The target was a DUF4168 domain-containing protein from Idiomarinaceae, possibly just one domain of it: MKRTMIASLMAAMFATAPALAQQSEADQQAAAQAQMEQMANAEITDEHIEKFVVALDEIETINESFVAQLESVESQEEAQQLQIEAQREMVSAVEEAGLSVEEYNTVAYRMQSDPEIRDAVEAEREEQESDS

The starting design was a 70-residue minibinder: SRRERRRRALRRIVNIIFKNSPPYPPEGLSPAARRELSELAERILDEYGVEGADRILFEAIIHMLLNPPQ

Structure prediction before any mutation:
Amino acid sequence: MKRTMIASLMAAMFATAPALAQQSEADQQAAAQAQMEQMANAEITDEHIEKFVVALDEIETINESFVAQLESVESQEEAQQLQIEAQREMVSAVEEAGLSVEEYNTVAYRMQSDPEIRDAVEAEREEQESDS
Amino acid sequence: SRRERRRRALRRIVNIIFKNSPPYPPEGLSPAARRELSELAERILDEYGVEGADRILFEAIIHMLLNPPQ
Repeated sequence: MKRTMIASLMAAMFATAPALAQQSEADQQAAAQAQMEQMANAEITDEHIEKFVVALDEIETINESFVAQLESVESQEEAQQLQIEAQREMVSAVEEAGLSVEEYNTVAYRMQSDPEIRDAVEAEREEQESDS
Repeated sequence: SRRERRRRALRRIVNIIFKNSPPYPPEGLSPAARRELSELAERILDEYGVEGADRILFEAIIHMLLNPPQ
């Protein structure tokens, strides 16, 4: 179901968002812990949810195109280029929807543990589909 | 046909990884989750009869998907 894919997509394609090669391992772990605590406690508004759903719909379209392109690759290098391009397109879709990548990842993270956020995303998704 | 089996297998694998890759923790999928998804992907390759050079390529793609660049 599209809703099940919604929950899964949000994390994998943005795993590189905090990639800063210059930090020490200890600093990187502390930053990751602080980010988790920030996301767990962040305020998520109705506006965040609306924009999140807009972004996610486009991200699903990008994933479908990515899968179609992978079907004809002949090398690992070609597949890597397609993945990089898809990630860039997904980041652009998030920003065009009016969210930072951090805000997008925050909603995605909260859906894992917060049924109210999960329900709000699902309700917004249904509302946007019925408006079509 | 081999092309159709290749296409179906890859589509199913990519979508399963897409569906099951959590946003968190920051270091990506846990080793256990990565192993489970890898094993599932291998079973899908078996189910669709993906062998030979196609299998080698698809296993590299699976590894790429399960270990995204930082």

The binder's first and third helices lay against a largely helical stretch of the target, covering hydrophobic F66, V67, L70 and A79 and polar N63, E71 and Q83. Binder R11 formed a salt bridge with target E71, and a loop carrying P23 and Y24 reached toward target A108 and Y109. Every structure and binding effect described here came from computation, and none was measured.

The first trial, R7D+Y24K+Q70M, was predicted to impair binding severely, leaving no reliable pose. R7 had rested on target E71, which aspartate might repel, and lysine removed the ring lying on target M36 and Y109. Q70 had made no lasting contact.

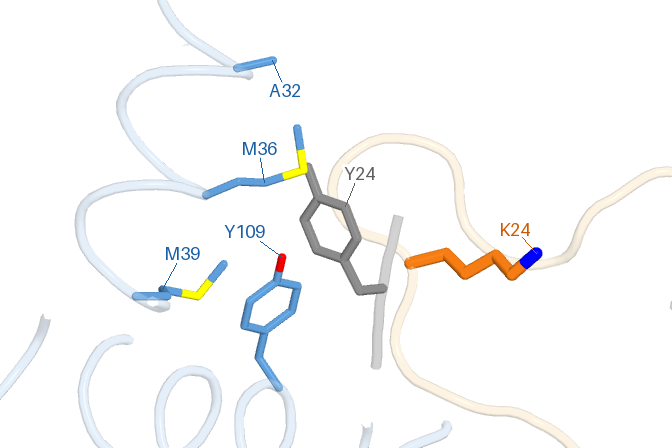
Y24K near target M36 and Y109, with the old side chain gray, the new one orange and target residues blue. The close-ups each come from a single predicted structure, whose polar contacts are dashed; the text follows the consensus of the predictions, so the two can differ.

S30P+A32E was predicted to improve binding and was carried forward. Neither position held the target before or after, so any effect was probably indirect, perhaps through proline stiffening the loop ahead of the second helix. The binder shifted, bringing P23 onto target Y104 and Y24 onto target V91 and V101.

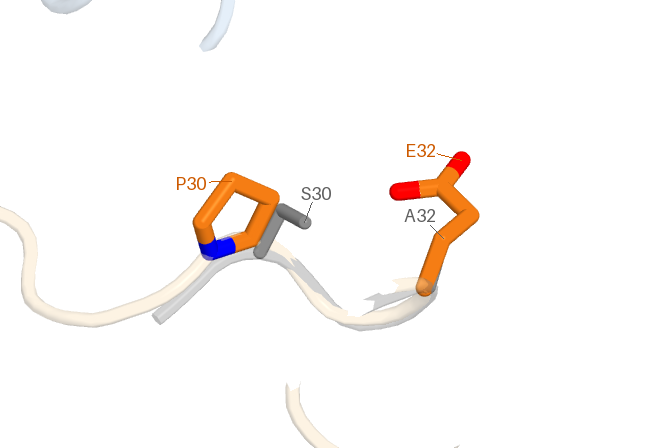
S30P+A32E, with the old binder laid onto the new pose and no target residue close enough to draw.

With R11L+Y24W+E27S, predicted binding fell sharply and the pose became uncertain. Leucine could not keep R11's salt bridge to target E71, and tryptophan lacked the hydroxyl with which Y24 probably hydrogen-bonded to the target V91 backbone. Either loss could have mattered, whereas E27 had no stable partner.

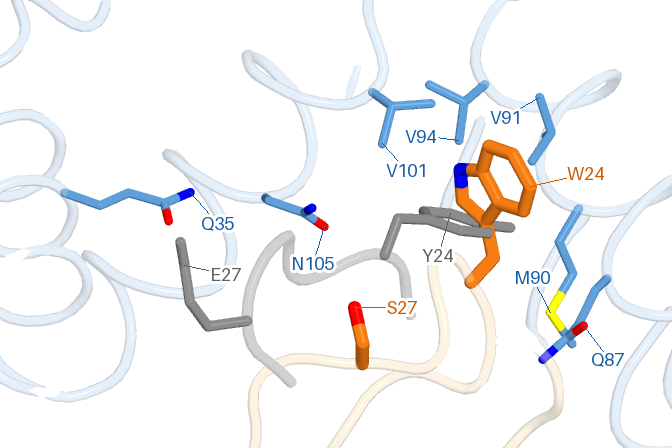
Y24W+E27S laid onto the earlier pose, near target V91, V101 and N105.

R6K+V14M was predicted to impair binding greatly. R6 had only grazed target E71, and lysine made no lasting contact. Methionine kept valine's contacts with target F66 and V67 and added L70, but the binder moved and its N15 lost a hydrogen bond to target N63. The longer side chain may have wedged the helices apart.

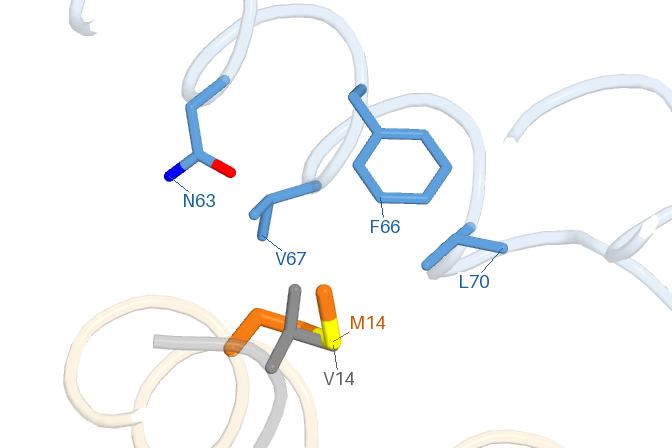
V14M beside target F66, V67 and L70.

L57V+P69Q brought a large predicted loss of binding, with no dependable pose. L57 had covered the target's V73, E74 and S75 loop, and valine, shorter and less suited to a helix, may have fallen short. P69 had only brushed target Q87.

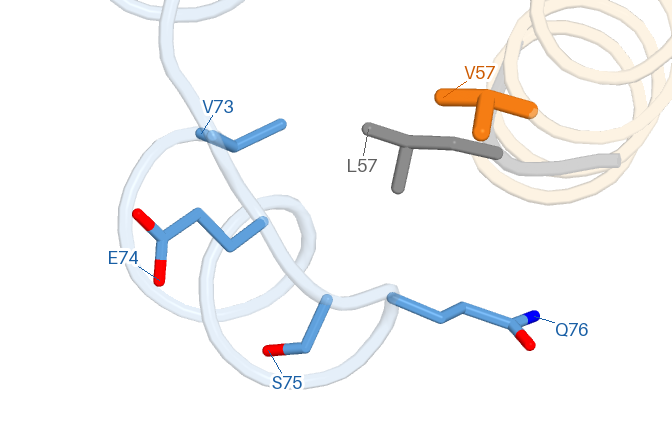
L57V next to target V73, E74 and S75.

For L10Q+L65D, predicted binding was far weaker and the binder could not be placed reliably. L10 had lain against target L70 and E71, and L65 against target F66. Putting an amide and a charge on this greasy surface probably made it costly to bury.

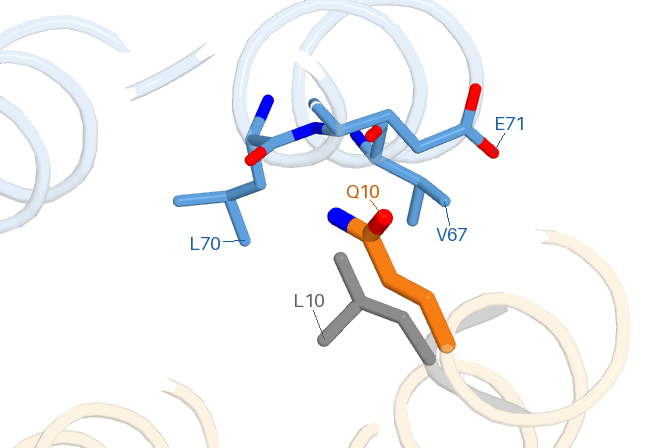
L10Q laid onto the earlier pose, beside target L70 and E71.

F18I+E27K+A60L was predicted to impair binding markedly. F18 had spanned target I59, E60 and N63, while isoleucine reached only N63. Position 27 remained free, and leucine at 60 met only target Q76, as alanine had. Its extra bulk may have driven the shift that took binder V14 off target F66.

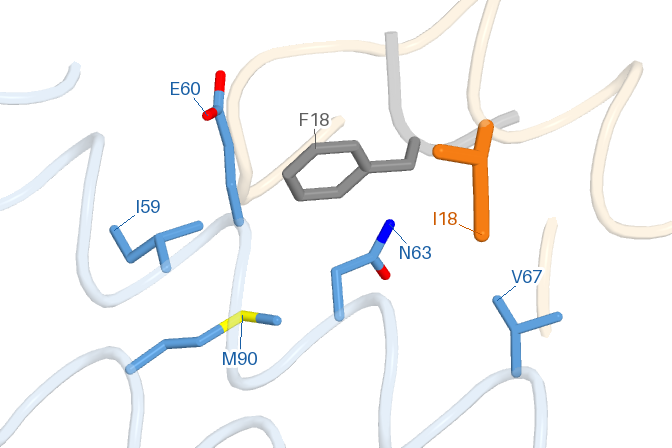
F18I near target I59, E60 and N63.

R11N+F18N also weakened predicted binding drastically, and no convincing pose remained. Asparagine at 11 was too short and uncharged to replace arginine against target V67 and E71, and at 18 it offered little nonpolar surface to target I59.

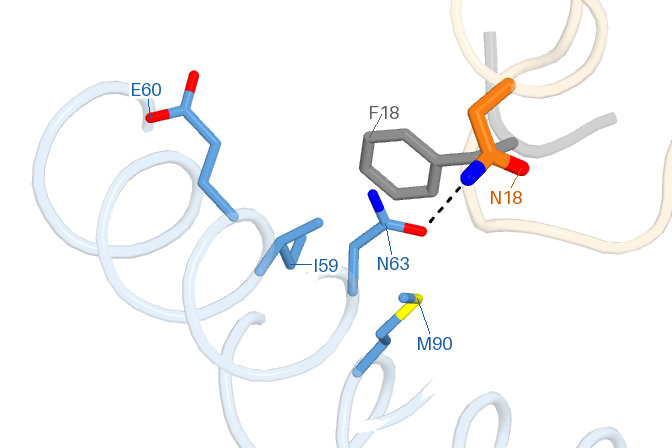
F18N near target I59, E60 and N63.

A steep predicted drop in binding followed L57S+M64L, again without a trustworthy pose. Serine gave up most of the side chain that had covered the target's V73 to S75 loop. Branched leucine may also have fitted less well than flexible methionine along target A79, Q80 and Q83.

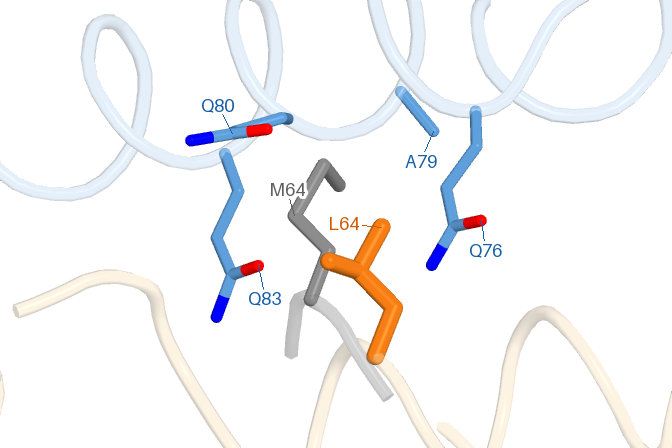
M64L beside target A79, Q80 and Q83.

L57P+M64H was predicted to impair binding heavily, and the pose was likewise unresolved. Proline probably distorted the third helix where L57 had met the target loop, while histidine put a rigid, polar ring where methionine had lain on target A79.

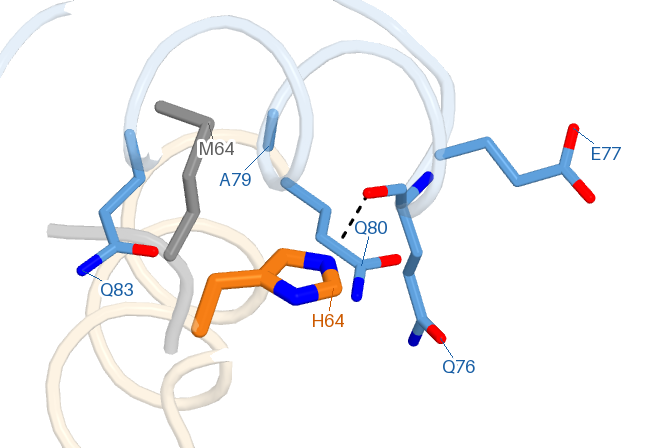
M64H among target Q76, A79, Q80 and Q83.

L10V+F18L+P26G came out far worse in predicted binding. Valine still met target L70 and E71, and leucine at 18 kept target N63 while trading I59 and E60 for F66. Glycine lost proline's contact with target Q35 and may have loosened the loop, since binder Y24 left target V91 as the pose moved.

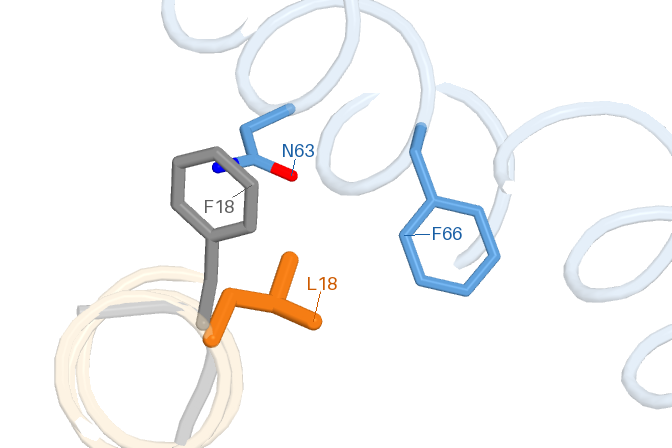
F18L near target N63 and F66, with the old binder laid onto the new pose.

R7A+V14A+E27A was predicted to improve binding and became the best design so far. A7 still touched target E71, A14 kept target V67 but released F66, and position 27 stayed free. Smaller, helix-favoring side chains may have let the first helix settle differently. Binder R11 now packed against target E71 as well, P23 reached target A108, and P69 reached target Q83. Binder L10 left target E71, and N15 lost its bond to target N63, which therefore seemed dispensable.

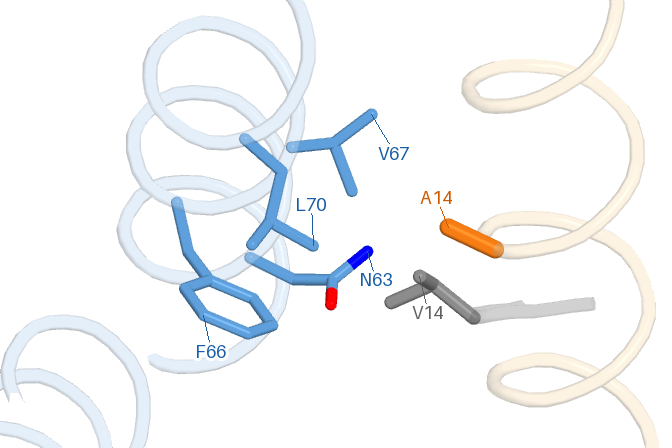
V14A facing target F66, V67 and L70.

Predicted binding improved with F18L+P25L, and both edits were kept. L18 retained only target N63. Where P25 had touched just target M90, leucine filled a hydrophobic patch of M90, V94 and Y104, and its backbone, now bearing an amide hydrogen, bonded to target N105. Binder Y24 moved onto target A108 and Y109. P25L was the likelier contributor, although it was never tried alone.

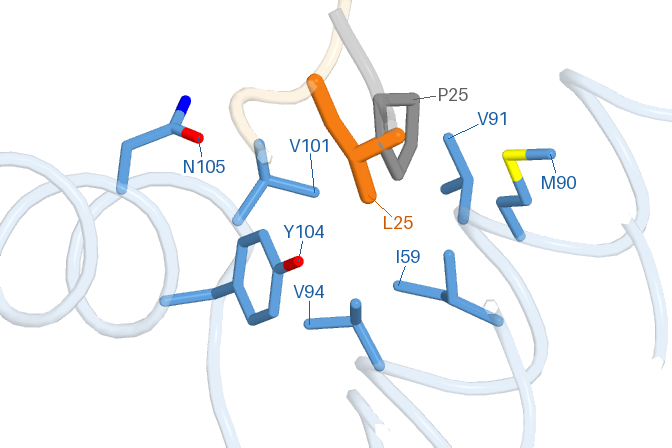
P25L among target M90, V94, Y104 and N105.

P22Q+Y24M+P68S was predicted to impair binding substantially. Position 22 stayed out of contact, methionine kept tyrosine's partners (target N105, A108 and Y109), and S68 gained a hydrogen bond to target Q83. However, the binder shifted: L25 left target V94, M64 and P69 lost interactions with target Q83, and L18 gained target F66. Removing the prolines may have relaxed loops that positioned these residues.

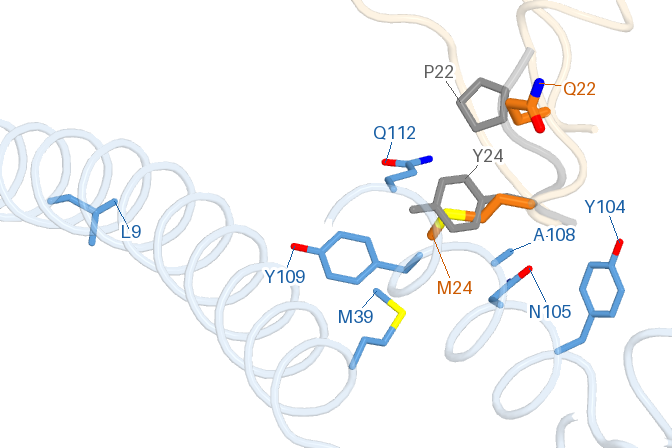
Y24M+P22Q near target N105, A108 and Y109.

L10Y+L29H carried a large predicted penalty to binding. Tyrosine spread from target L70 onto V67 and E71, while the previously free position 29 just grazed target A12. The ring probably crowded its neighbors, as binder R11, L18 and I61 lost target V67, N63 and L70, respectively.

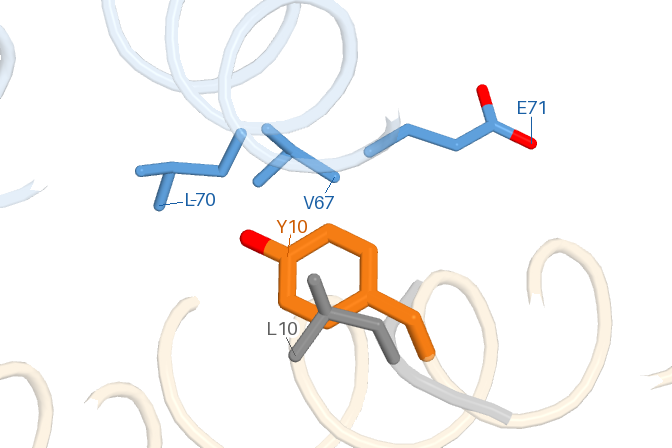
L10Y against target V67, L70 and E71.

After P22A+R34L, predicted binding was much poorer and no pose was credible. Neither residue had held the target, so contacts did not explain the result. A change in the binder's own shape was possible.

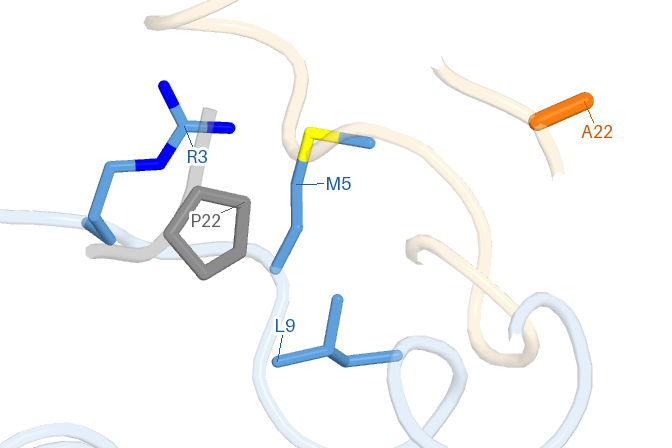
P22A laid onto the earlier pose, near target R3, M5 and L9.

N20V+S21V+P22A was predicted to impair binding considerably. These positions had all been free, and afterward V20 and A22 only brushed target M5 and L56. The loop seemed to lose its register: binder P23 gave up its backbone bond to target Y104, and Y24 left target N105 and A108. Every variant lacking P22 fared badly, though each had other edits.

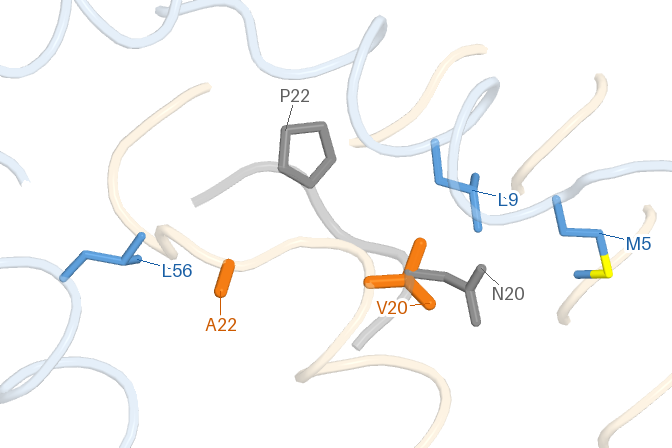
P22A+N20V near target M5, L9 and L56, with the old binder laid onto the new pose.

The best design overall carried R7A+V14A+F18L+P25L+E27A+S30P+A32E. It had a confidently modelled interface and was predicted to bind far better than the start.

Its sequence was: SRRERRARALRRIANIILKNSPPYLPAGLPPEARRELSELAERILDEYGVEGADRILFEAIIHMLLNPPQ

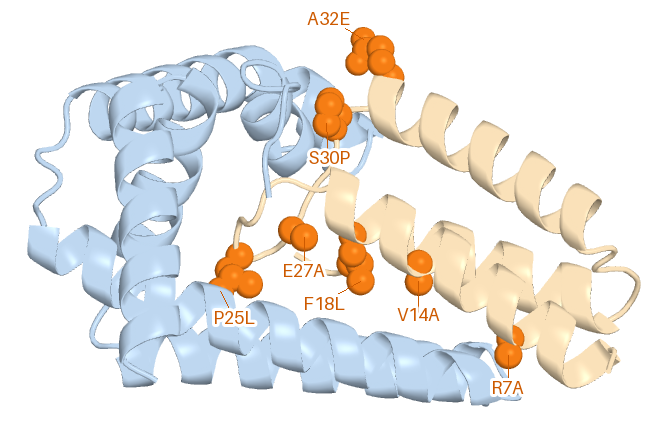
The final complex, with the target pale blue, the binder pale orange and side chains that differ from the start as orange spheres.

Since the edits came in groups, preferences at single positions remained inferences. On the first helix, the predictions favored leucine at 10 against target L70, arginine at 11 pairing with target E71, small residues at 7 and 14, and leucine as sufficient at 18 beside target N63. In the loop, they favored P22 and P23 leading into a tyrosine on target A108 and Y109, then a leucine at 25 in the target's M90, V94 and Y104 patch. On the third helix, they favored L57 at the target loop, a small A60, hydrophobic I61 and L65 around target L70, and flexible M64 along target A79 to Q83. They argued against polar replacements on these hydrophobic faces, extra bulk at 10, 14 or 60, and loss of the prolines at 22, 26, 68 and 69.